A minibinder against the flagellar protein FliJ

The surface that this binder covers on FliJ, a flagellar protein from Ammoniphilus, is formed by two helices and a loop near the N-terminus. Tryptophan, leucine and valine side chains occupy its middle, with charged residues around them. Every structure and outcome described here was computed, and none was measured in an experiment.

Target sequence, possibly one domain of the protein: MTFIFPLQKVLDVKEKEKQQAQQELGFSLKKQLDIEENMNALAQRRASLESRMLQVNQGFRACELLDQQRYLTFLDEKMDRLQNNLRQTVKEVEIKQTVLSEKSVDEKVWQNWKQELRERHQQAVRKQEQDELDEIATIRFFREQRVW

Starting binder, 93 residues: SDSEKDRRIAELILEFLEAMLDYVKTKMGDEELEEMIEALKDFFREGLAEGISFDDIFRALRSFLEYLASQGVPKEQIKKFMDRLDEIEEIAQ

Modelled complex:
């Protein structure tokens, strides 16, 4: 006897919804990692610039100092924008995490139901087999006890 | 008593499932959906309440209403079912 879950199509939809939520979370996490990598690279460029400025305070022209200050300001402004983007992306990750959690609970309820029905089906199959064996044993007992 | 309240909630859920079944039979004629709703009724009636909380039942029923929406039940009708389910859940609180 084959077990058939009558609501398998509903479970399939819930599995797909969970997989989609996992995928959306994965995209948001990659976006977060990319922003963090860019911030790290920018911090290293800023540190290198500051180090070079300290080493060569022995004769820069006014135009060169101004250009270096403008570039430092540009790096700081870019870092501020990346920090704002990071905060927004972290909020997106939190939302996607919550959605995945909700879809996981939805699927789990249906999976638990399917498993419970599978167990009940297996018990019914074992009982039918045992009842058939008991019937055979009863018939054999009466035949062996038969006396003319 | 808590036993009488649980019985009343179970009766309301079964009546809700009957209303869904009647809608599917009369407005859609979808035998597969009818079989799904009958399976939900059997599962709940046959003592699933021993192993599943009312909160899990309400979650499963909301999931099933989302499935019905995907199968072509109009949004207005889904809202009516959702509103009724909300009322039953409020009584269970």

The binder met this surface with its second and third helices. Its Met36, Leu40, Phe43 and Phe64 together covered the target's Leu7, Val10, Trp110, Trp113 and Leu117, while its Glu32, Arg59 and Glu66 formed salt bridges with the target's Lys9, Asp106 and Lys14, respectively. In each round a script made several changes to the template, meaning the best design up to that point.

Round 1 introduced L40F, I52K and D86R, and predicted binding was improved. In a binder loop, Ile52 had only grazed the target's Glu116, whereas Lys52 formed a salt bridge with it and lay against target Trp113. Lysine suits such a spot, offering methylenes to the ring and a charged tip to the acid. Binder Phe40 touched only Trp110 of the leucine's three target partners, and binder Arg86 was outside the interface. The lysine seemed the likeliest contributor, although it was not tested alone. All three changes entered the template.

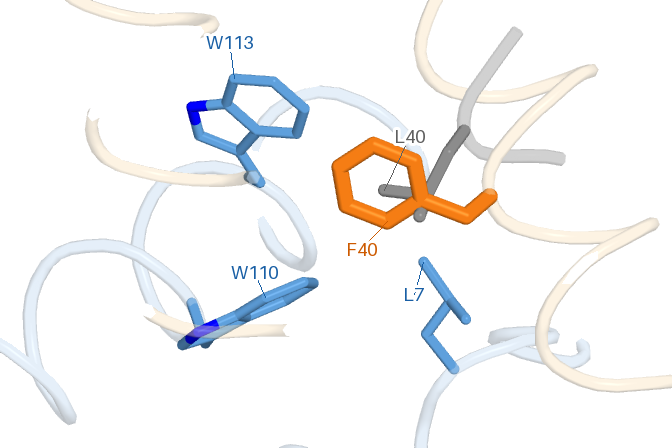
L40F beside target Leu7, Trp110 and Trp113, with the old side chain in gray, the new one in orange and target residues in blue. These views use one predicted model apiece and draw its polar contacts as dashes; only those that persist from model to model count as bonds in the text.

With F43V, E50Q and Y67F in round 2, predicted binding was essentially unchanged. Binder Val43 no longer reached target Trp110, Gln50 gave up a salt bridge to target Arg120, and Phe67 still covered the target's Val10 and Val13. New contacts, including a hydrogen bond from binder Gln71 to target Lys9, may have offset the losses. The template was kept.

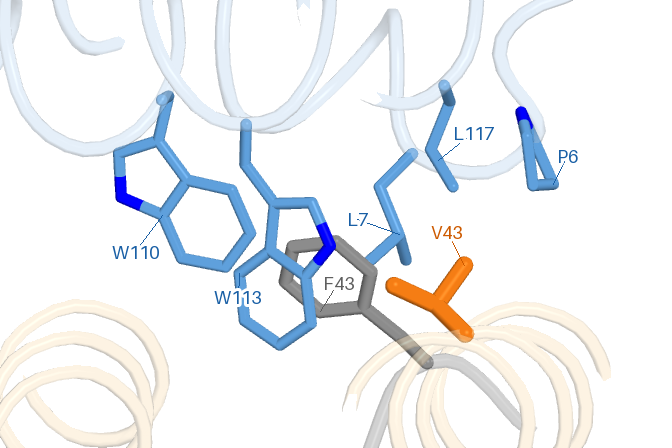
F43V with target Pro6, Leu7, Trp110, Trp113 and Leu117.

Round 3 combined F40S, K52M, S63D and F64K, and the design ranked far worse. It could not be placed reliably on the target, so only the old contacts offered clues. Binder Ser63 had hydrogen-bonded to the target's Lys14, Asp106 and Trp110, and an aspartate there would probably be repelled by Asp106. The binder also lost two rings from the hydrophobic centre, along with the charge of Lys52.

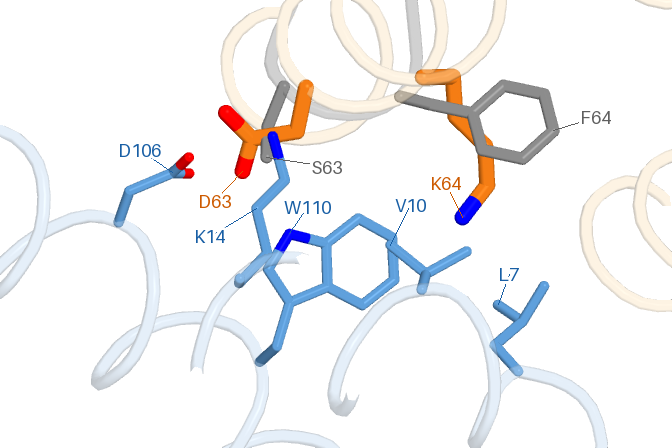
S63D and F64K laid onto the template's pose, near target Leu7, Val10, Lys14, Asp106 and Trp110.

A39I, E46L and F64S followed in round 4, with a strongly negative predicted effect. Binder Ile39 kept the alanine's partners, but Leu46 could not form the glutamate's salt bridge to target Arg120, and Ser64 lost the ring's contact with target Val10. Binder Phe40 shifted from target Trp110 to Val10, as though filling the vacancy, which suggested that the centre needed bulk at position 64.

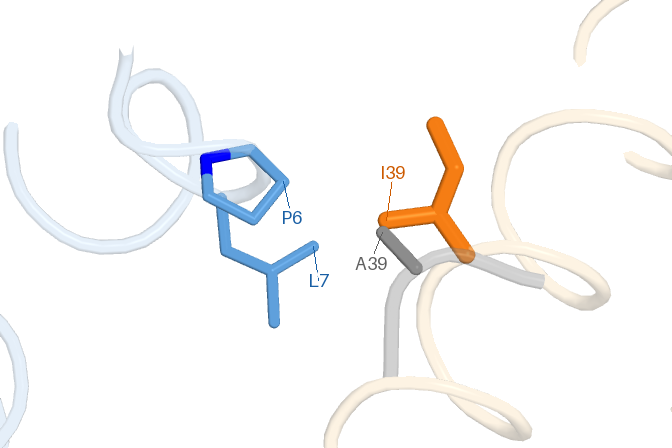
A39I next to target Pro6 and Leu7.

Round 5 tried F43Y, E46D and R59Y, which left predicted binding about the same. Binder Tyr43 retained only target Trp113 from the phenylalanine's broad footprint. The shorter Asp46 still paired with target Arg120, and Tyr59 rested against target Asp106 as well as Val109. Gains and losses apparently balanced, and none of the changes was kept.

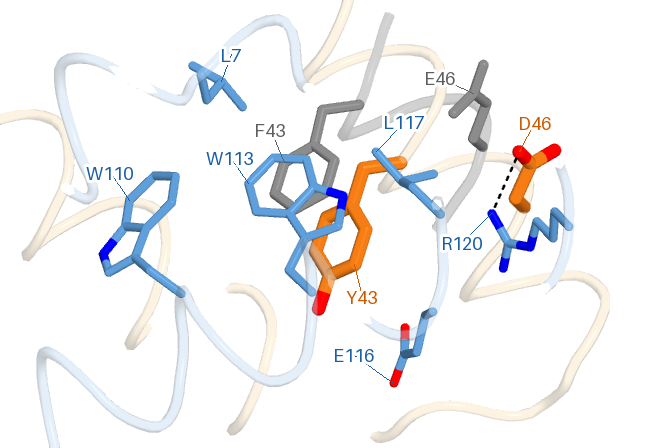
F43Y and E46D among target Leu7, Trp110, Trp113, Glu116, Leu117 and Arg120.

In round 6, F40Q, S63N and Y67V were predicted to diminish binding greatly. Binder Gln40 made only glancing contact with target Trp110, where the ring had been seated. Asn63 kept a hydrogen bond to that tryptophan but lost the serine's bonds to target Lys14 and Asp106. Since binder Val67 still reached both target valines, the polar residue at 40 and the thinner hydrogen bonding at 63 were the more plausible causes.

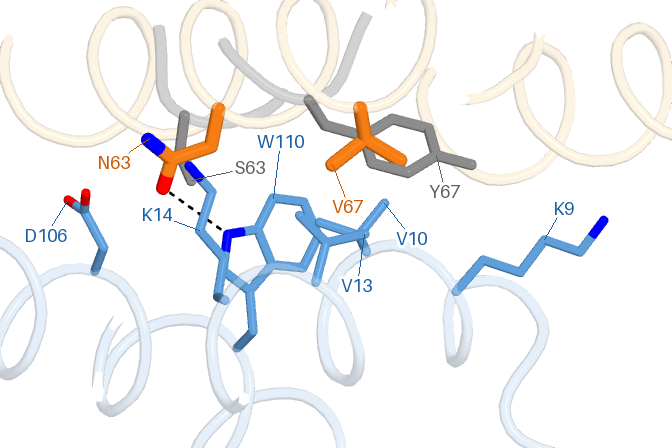
S63N and Y67V with target Lys9, Val10, Val13, Lys14, Asp106 and Trp110.

Round 7 brought R59L, S63E, F64Y and S70Y, and predicted binding was sharply reduced. No dependable model of the complex emerged. Judging from the template, binder Glu63 would put a larger, acidic group beside target Asp106, and Tyr64 would bring a hydroxyl into the nonpolar surroundings of target Val10. Neither effect could be separated from the other two changes.

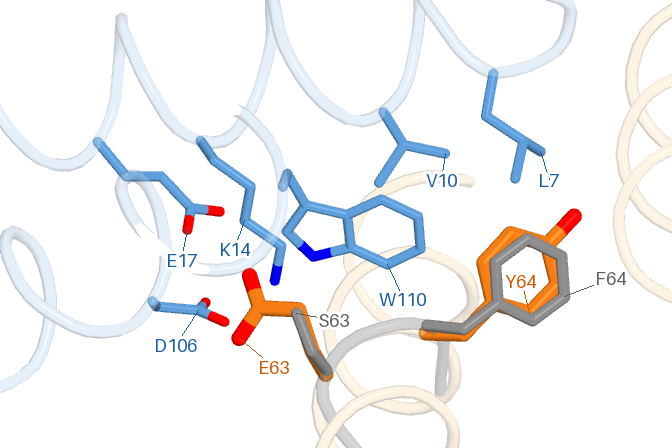
S63E and F64Y superimposed on the template's pose, with target Leu7, Val10, Lys14, Glu17, Asp106 and Trp110.

The design from round 8, carrying A39K, E66K and Y67F, ranked about level with the template and did not replace it. Binder Lys39 stayed on target Pro6 but left Leu7, and Phe67 again covered the target valines without needing a hydroxyl. Reversing the charge at binder position 66 removed a salt bridge to target Lys14, but it also removed an acid close to target Asp106, so the two effects may have cancelled.

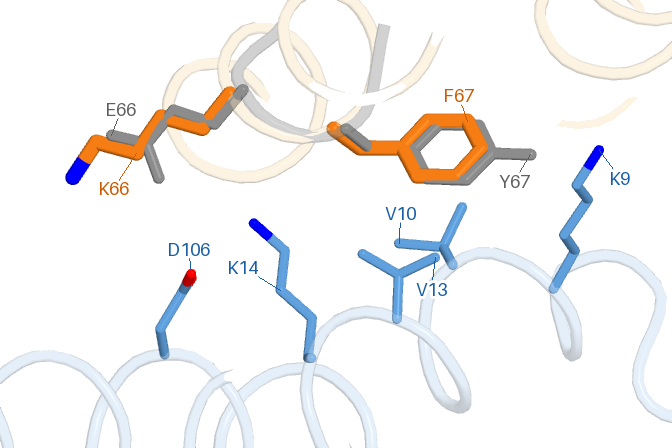
Y67F and E66K near target Lys9, Val10, Val13, Lys14 and Asp106.

Round 9 made the changes M36Q, F43M, F44V and L48F, which were predicted to boost binding. Binder Met43 gave up target Trp110 but added Phe5 and Pro6 in the target's loop, while holding Leu7, Trp113 and Leu117. A flexible chain may fit between loop and helix better than a rigid ring does. Nearby, binder Phe40 gained target Trp113 and binder Ala60 gained target Trp110. Of the other new residues, Gln36 kept target Leu7 but lost Lys9, Val44 just brushed target Trp113, and Phe48 made no lasting contact. The credit belonged to the set, and all four changes passed into the template.

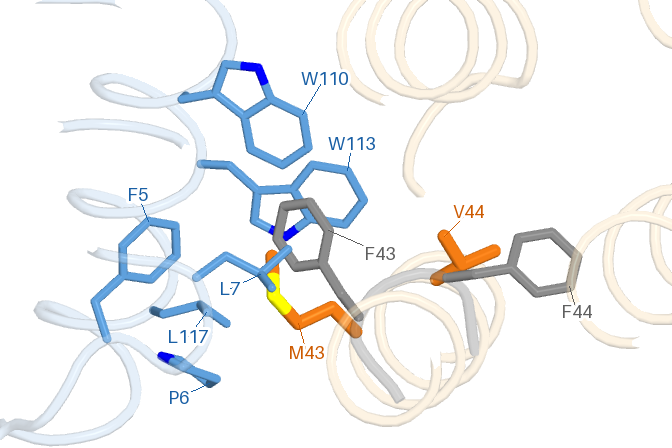
F43M and F44V with target Phe5, Pro6, Leu7, Trp110, Trp113 and Leu117.

Against this new template, R7A, Q36M and A60S had a roughly neutral predicted effect in round 10. Binder Ser60 traded the alanine's nonpolar contact with both target tryptophans for a hydrogen bond to Trp113, and binder position 7 was off the interface. The restored Met36 touched target Leu7 just as the glutamine had, hinting that M36Q had mattered little in the previous round.

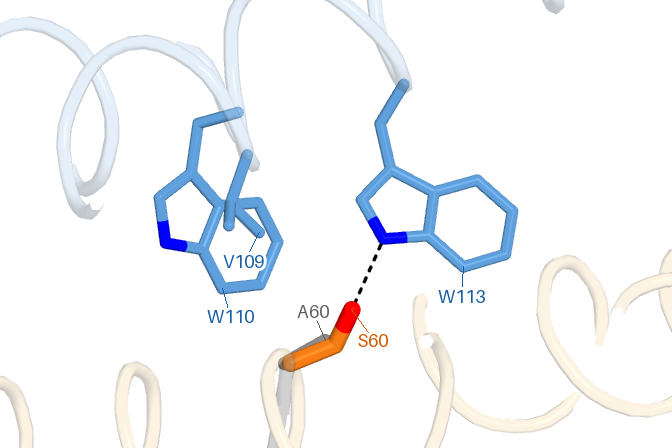
A60S beside target Val109, Trp110 and Trp113.

Round 11 grouped E11R, A60S and L65I, and predicted binding again held steady. Binder Ser60 made the same hydrogen bond to target Trp113, while the binder's Arg11 and Ile65 did not engage the target. Serine thus looked like an even exchange for alanine in two different combinations, and the template stood.

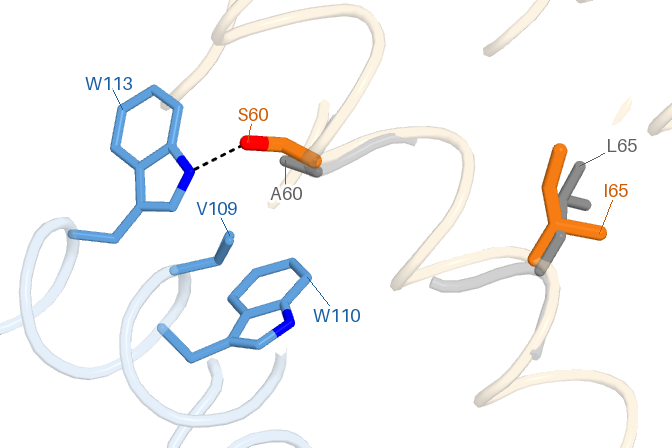
A60S and L65I, with target Val109, Trp110 and Trp113.

E11R, F40L, L65I and I91V, in round 12, made no appreciable difference to predicted binding. Only position 40 faced the target, where leucine kept the target's Leu7 and Trp113 but lost Trp110. Either large hydrophobic residue seemed to serve, which also argued against L40F being the main source of the gain in round 1.

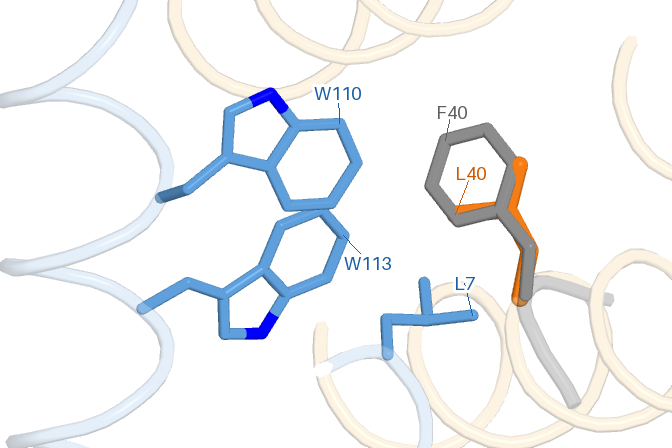
F40L against target Leu7, Trp110 and Trp113.

Round 13 tested Y23W, S53P and E89M, and the design ranked about the same. These binder residues lay in the first helix, a loop and the fourth helix. None was in persistent contact with the target before or after, consistent with the lack of effect.

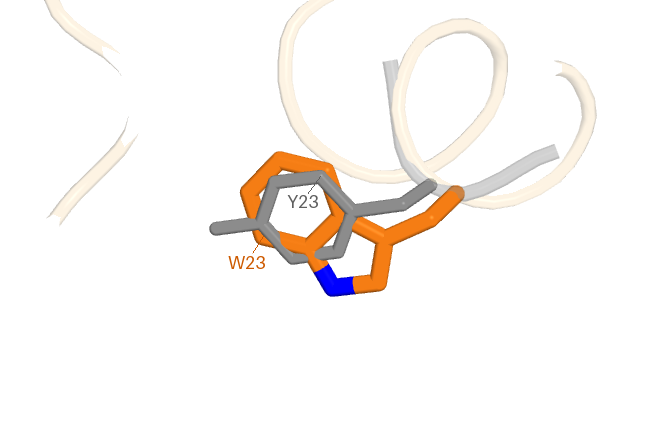
Y23W, with no target residue near enough to be drawn.

For E32W, K52L, S63N and Y67W in round 14, the predicted effect was large and negative. Binder Trp32 and Leu52 still leaned on target Lys9 and Trp113, respectively, but the salt bridges to target Lys9 and Glu116 were gone. Binder Asn63 once more lost the hydrogen bonds to target Lys14 and Asp106, while Trp67 kept the target valines covered. Nonpolar contact apparently could not make up for the missing polar interactions.

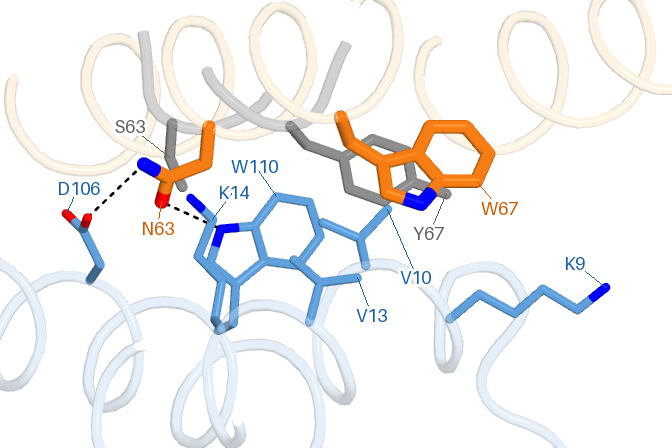
S63N and Y67W among target Lys9, Val10, Val13, Lys14, Asp106 and Trp110.

Round 15 applied E32R, Q36N, Y67E and Q71E, and predicted binding was much reduced. The binder's position on the target was too uncertain to yield new contacts. In the template, binder Glu32 and Gln71 had both held target Lys9, and an arginine at 32 would meet that lysine with a like charge. Binder Glu67 would set a carboxylate on the target's Val10 and Val13, probably another poor match.

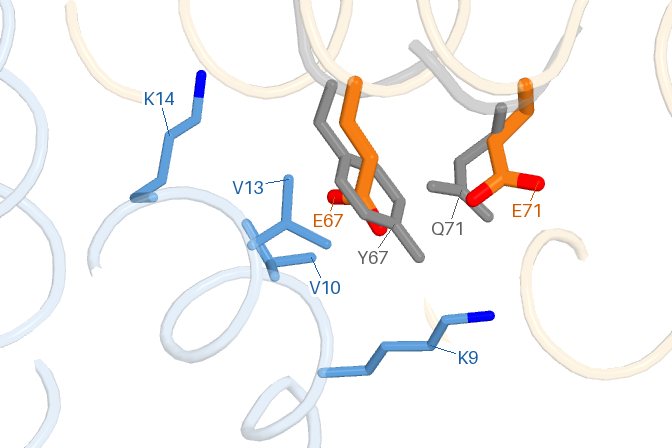
Y67E and Q71E placed on the template's pose, near target Lys9, Val10, Val13 and Lys14.

After E50R, A60L, E66H and Y67H in round 16, predicted binding was more or less unchanged. Binder Arg50 gained a salt bridge to target Glu116 at the price of sitting near target Arg120. Leu60 touched both target tryptophans and His67 both target valines, while His66 lost the salt bridge to target Lys14. As in round 8, that bridge looked dispensable. The template was retained.

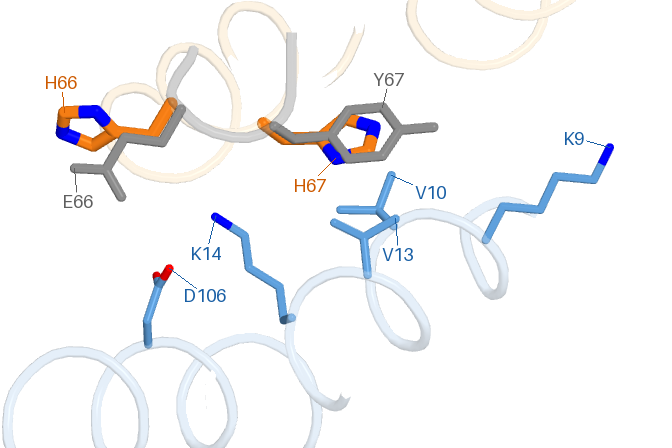
Y67H and E66H with target Lys9, Val10, Val13, Lys14 and Asp106.

Round 17 consisted of D2S, K79R and D83E, and the predicted effect was negligible. All three lay in the binder's first and fourth helices, clear of the interface. Binder Glu32 lost some close contact with target Lys9, at no evident cost.

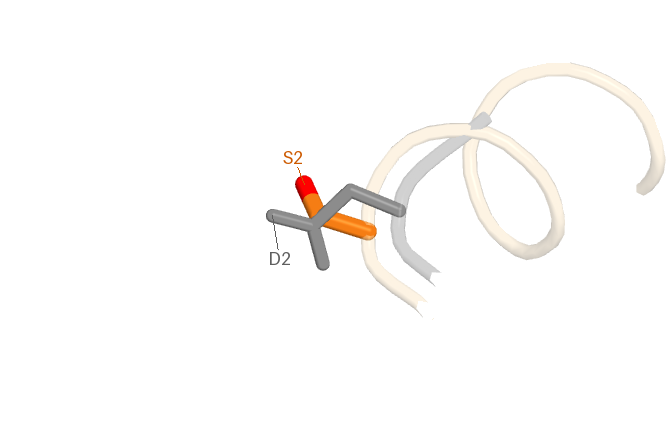
D2S, which has no target residue within drawing range.

With K52E, A60S and Y67A in round 18, the design ranked worse. Binder Glu52 lost both of the lysine's target partners, Trp113 and Glu116, presumably because the two acids repelled each other. Binder Ala67 reached target Val10 but not Val13, and binder Met43 slipped off the target's Phe5, Pro6 and Leu117. Ser60 only skimmed target Trp110 here, but it had been tolerated twice, so the other two changes were the likelier causes.

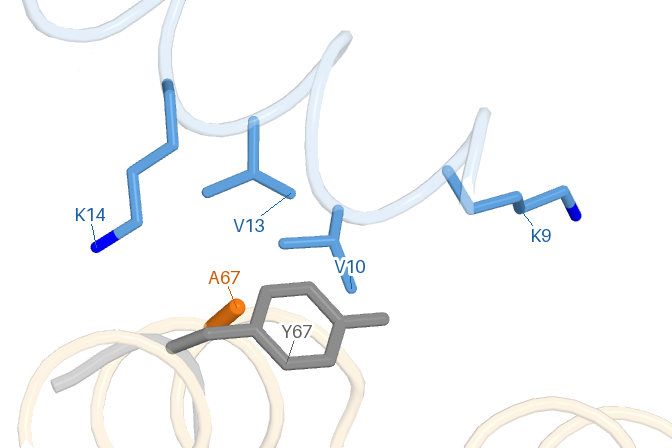
Y67A beside target Lys9, Val10, Val13 and Lys14.

The best design overall was the template from round 9, carrying M36Q, L40F, F43M, F44V, L48F, I52K and D86R. It ranked better than the starting binder, and its interface was predicted with confidence.

Final binder: SDSEKDRRIAELILEFLEAMLDYVKTKMGDEELEEQIEAFKDMVREGFAEGKSFDDIFRALRSFLEYLASQGVPKEQIKKFMDRLREIEEIAQ

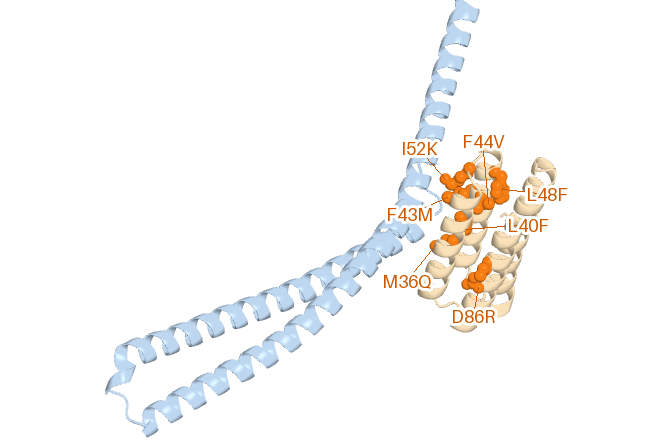
The whole final complex, with the target in pale blue, the binder in pale orange and side chains that differ from the start as orange spheres.

Because the changes always came in groups, the preferences at single positions remained inferences. The predictions favored a hydrophobic centre over the target's Leu7, Val10, Trp110 and Trp113, built from phenylalanine or leucine at binder position 40, phenylalanine at 64, and a nonpolar residue at 43, where methionine covered the most of the target's loop. At binder position 67, tyrosine, phenylalanine or histidine served to cover target Val10 and Val13. Around this centre they favored a small serine at 63, hydrogen-bonded to target Lys14, Asp106 and Trp110, and a lysine at 52 spanning target Trp113 and Glu116, with acids at 32 and 46 facing target Lys9 and Arg120. Binder positions 39, 50, 59, 60 and 66 were more forgiving, and changes confined to residues outside the interface brought no gain. The designs that ranked poorly pointed to what to avoid: polar or charged residues at 40 and 64, larger or acidic ones at 63, alanine or an acid at 67, and loss or reversal of the charges at 32, 46 and 52.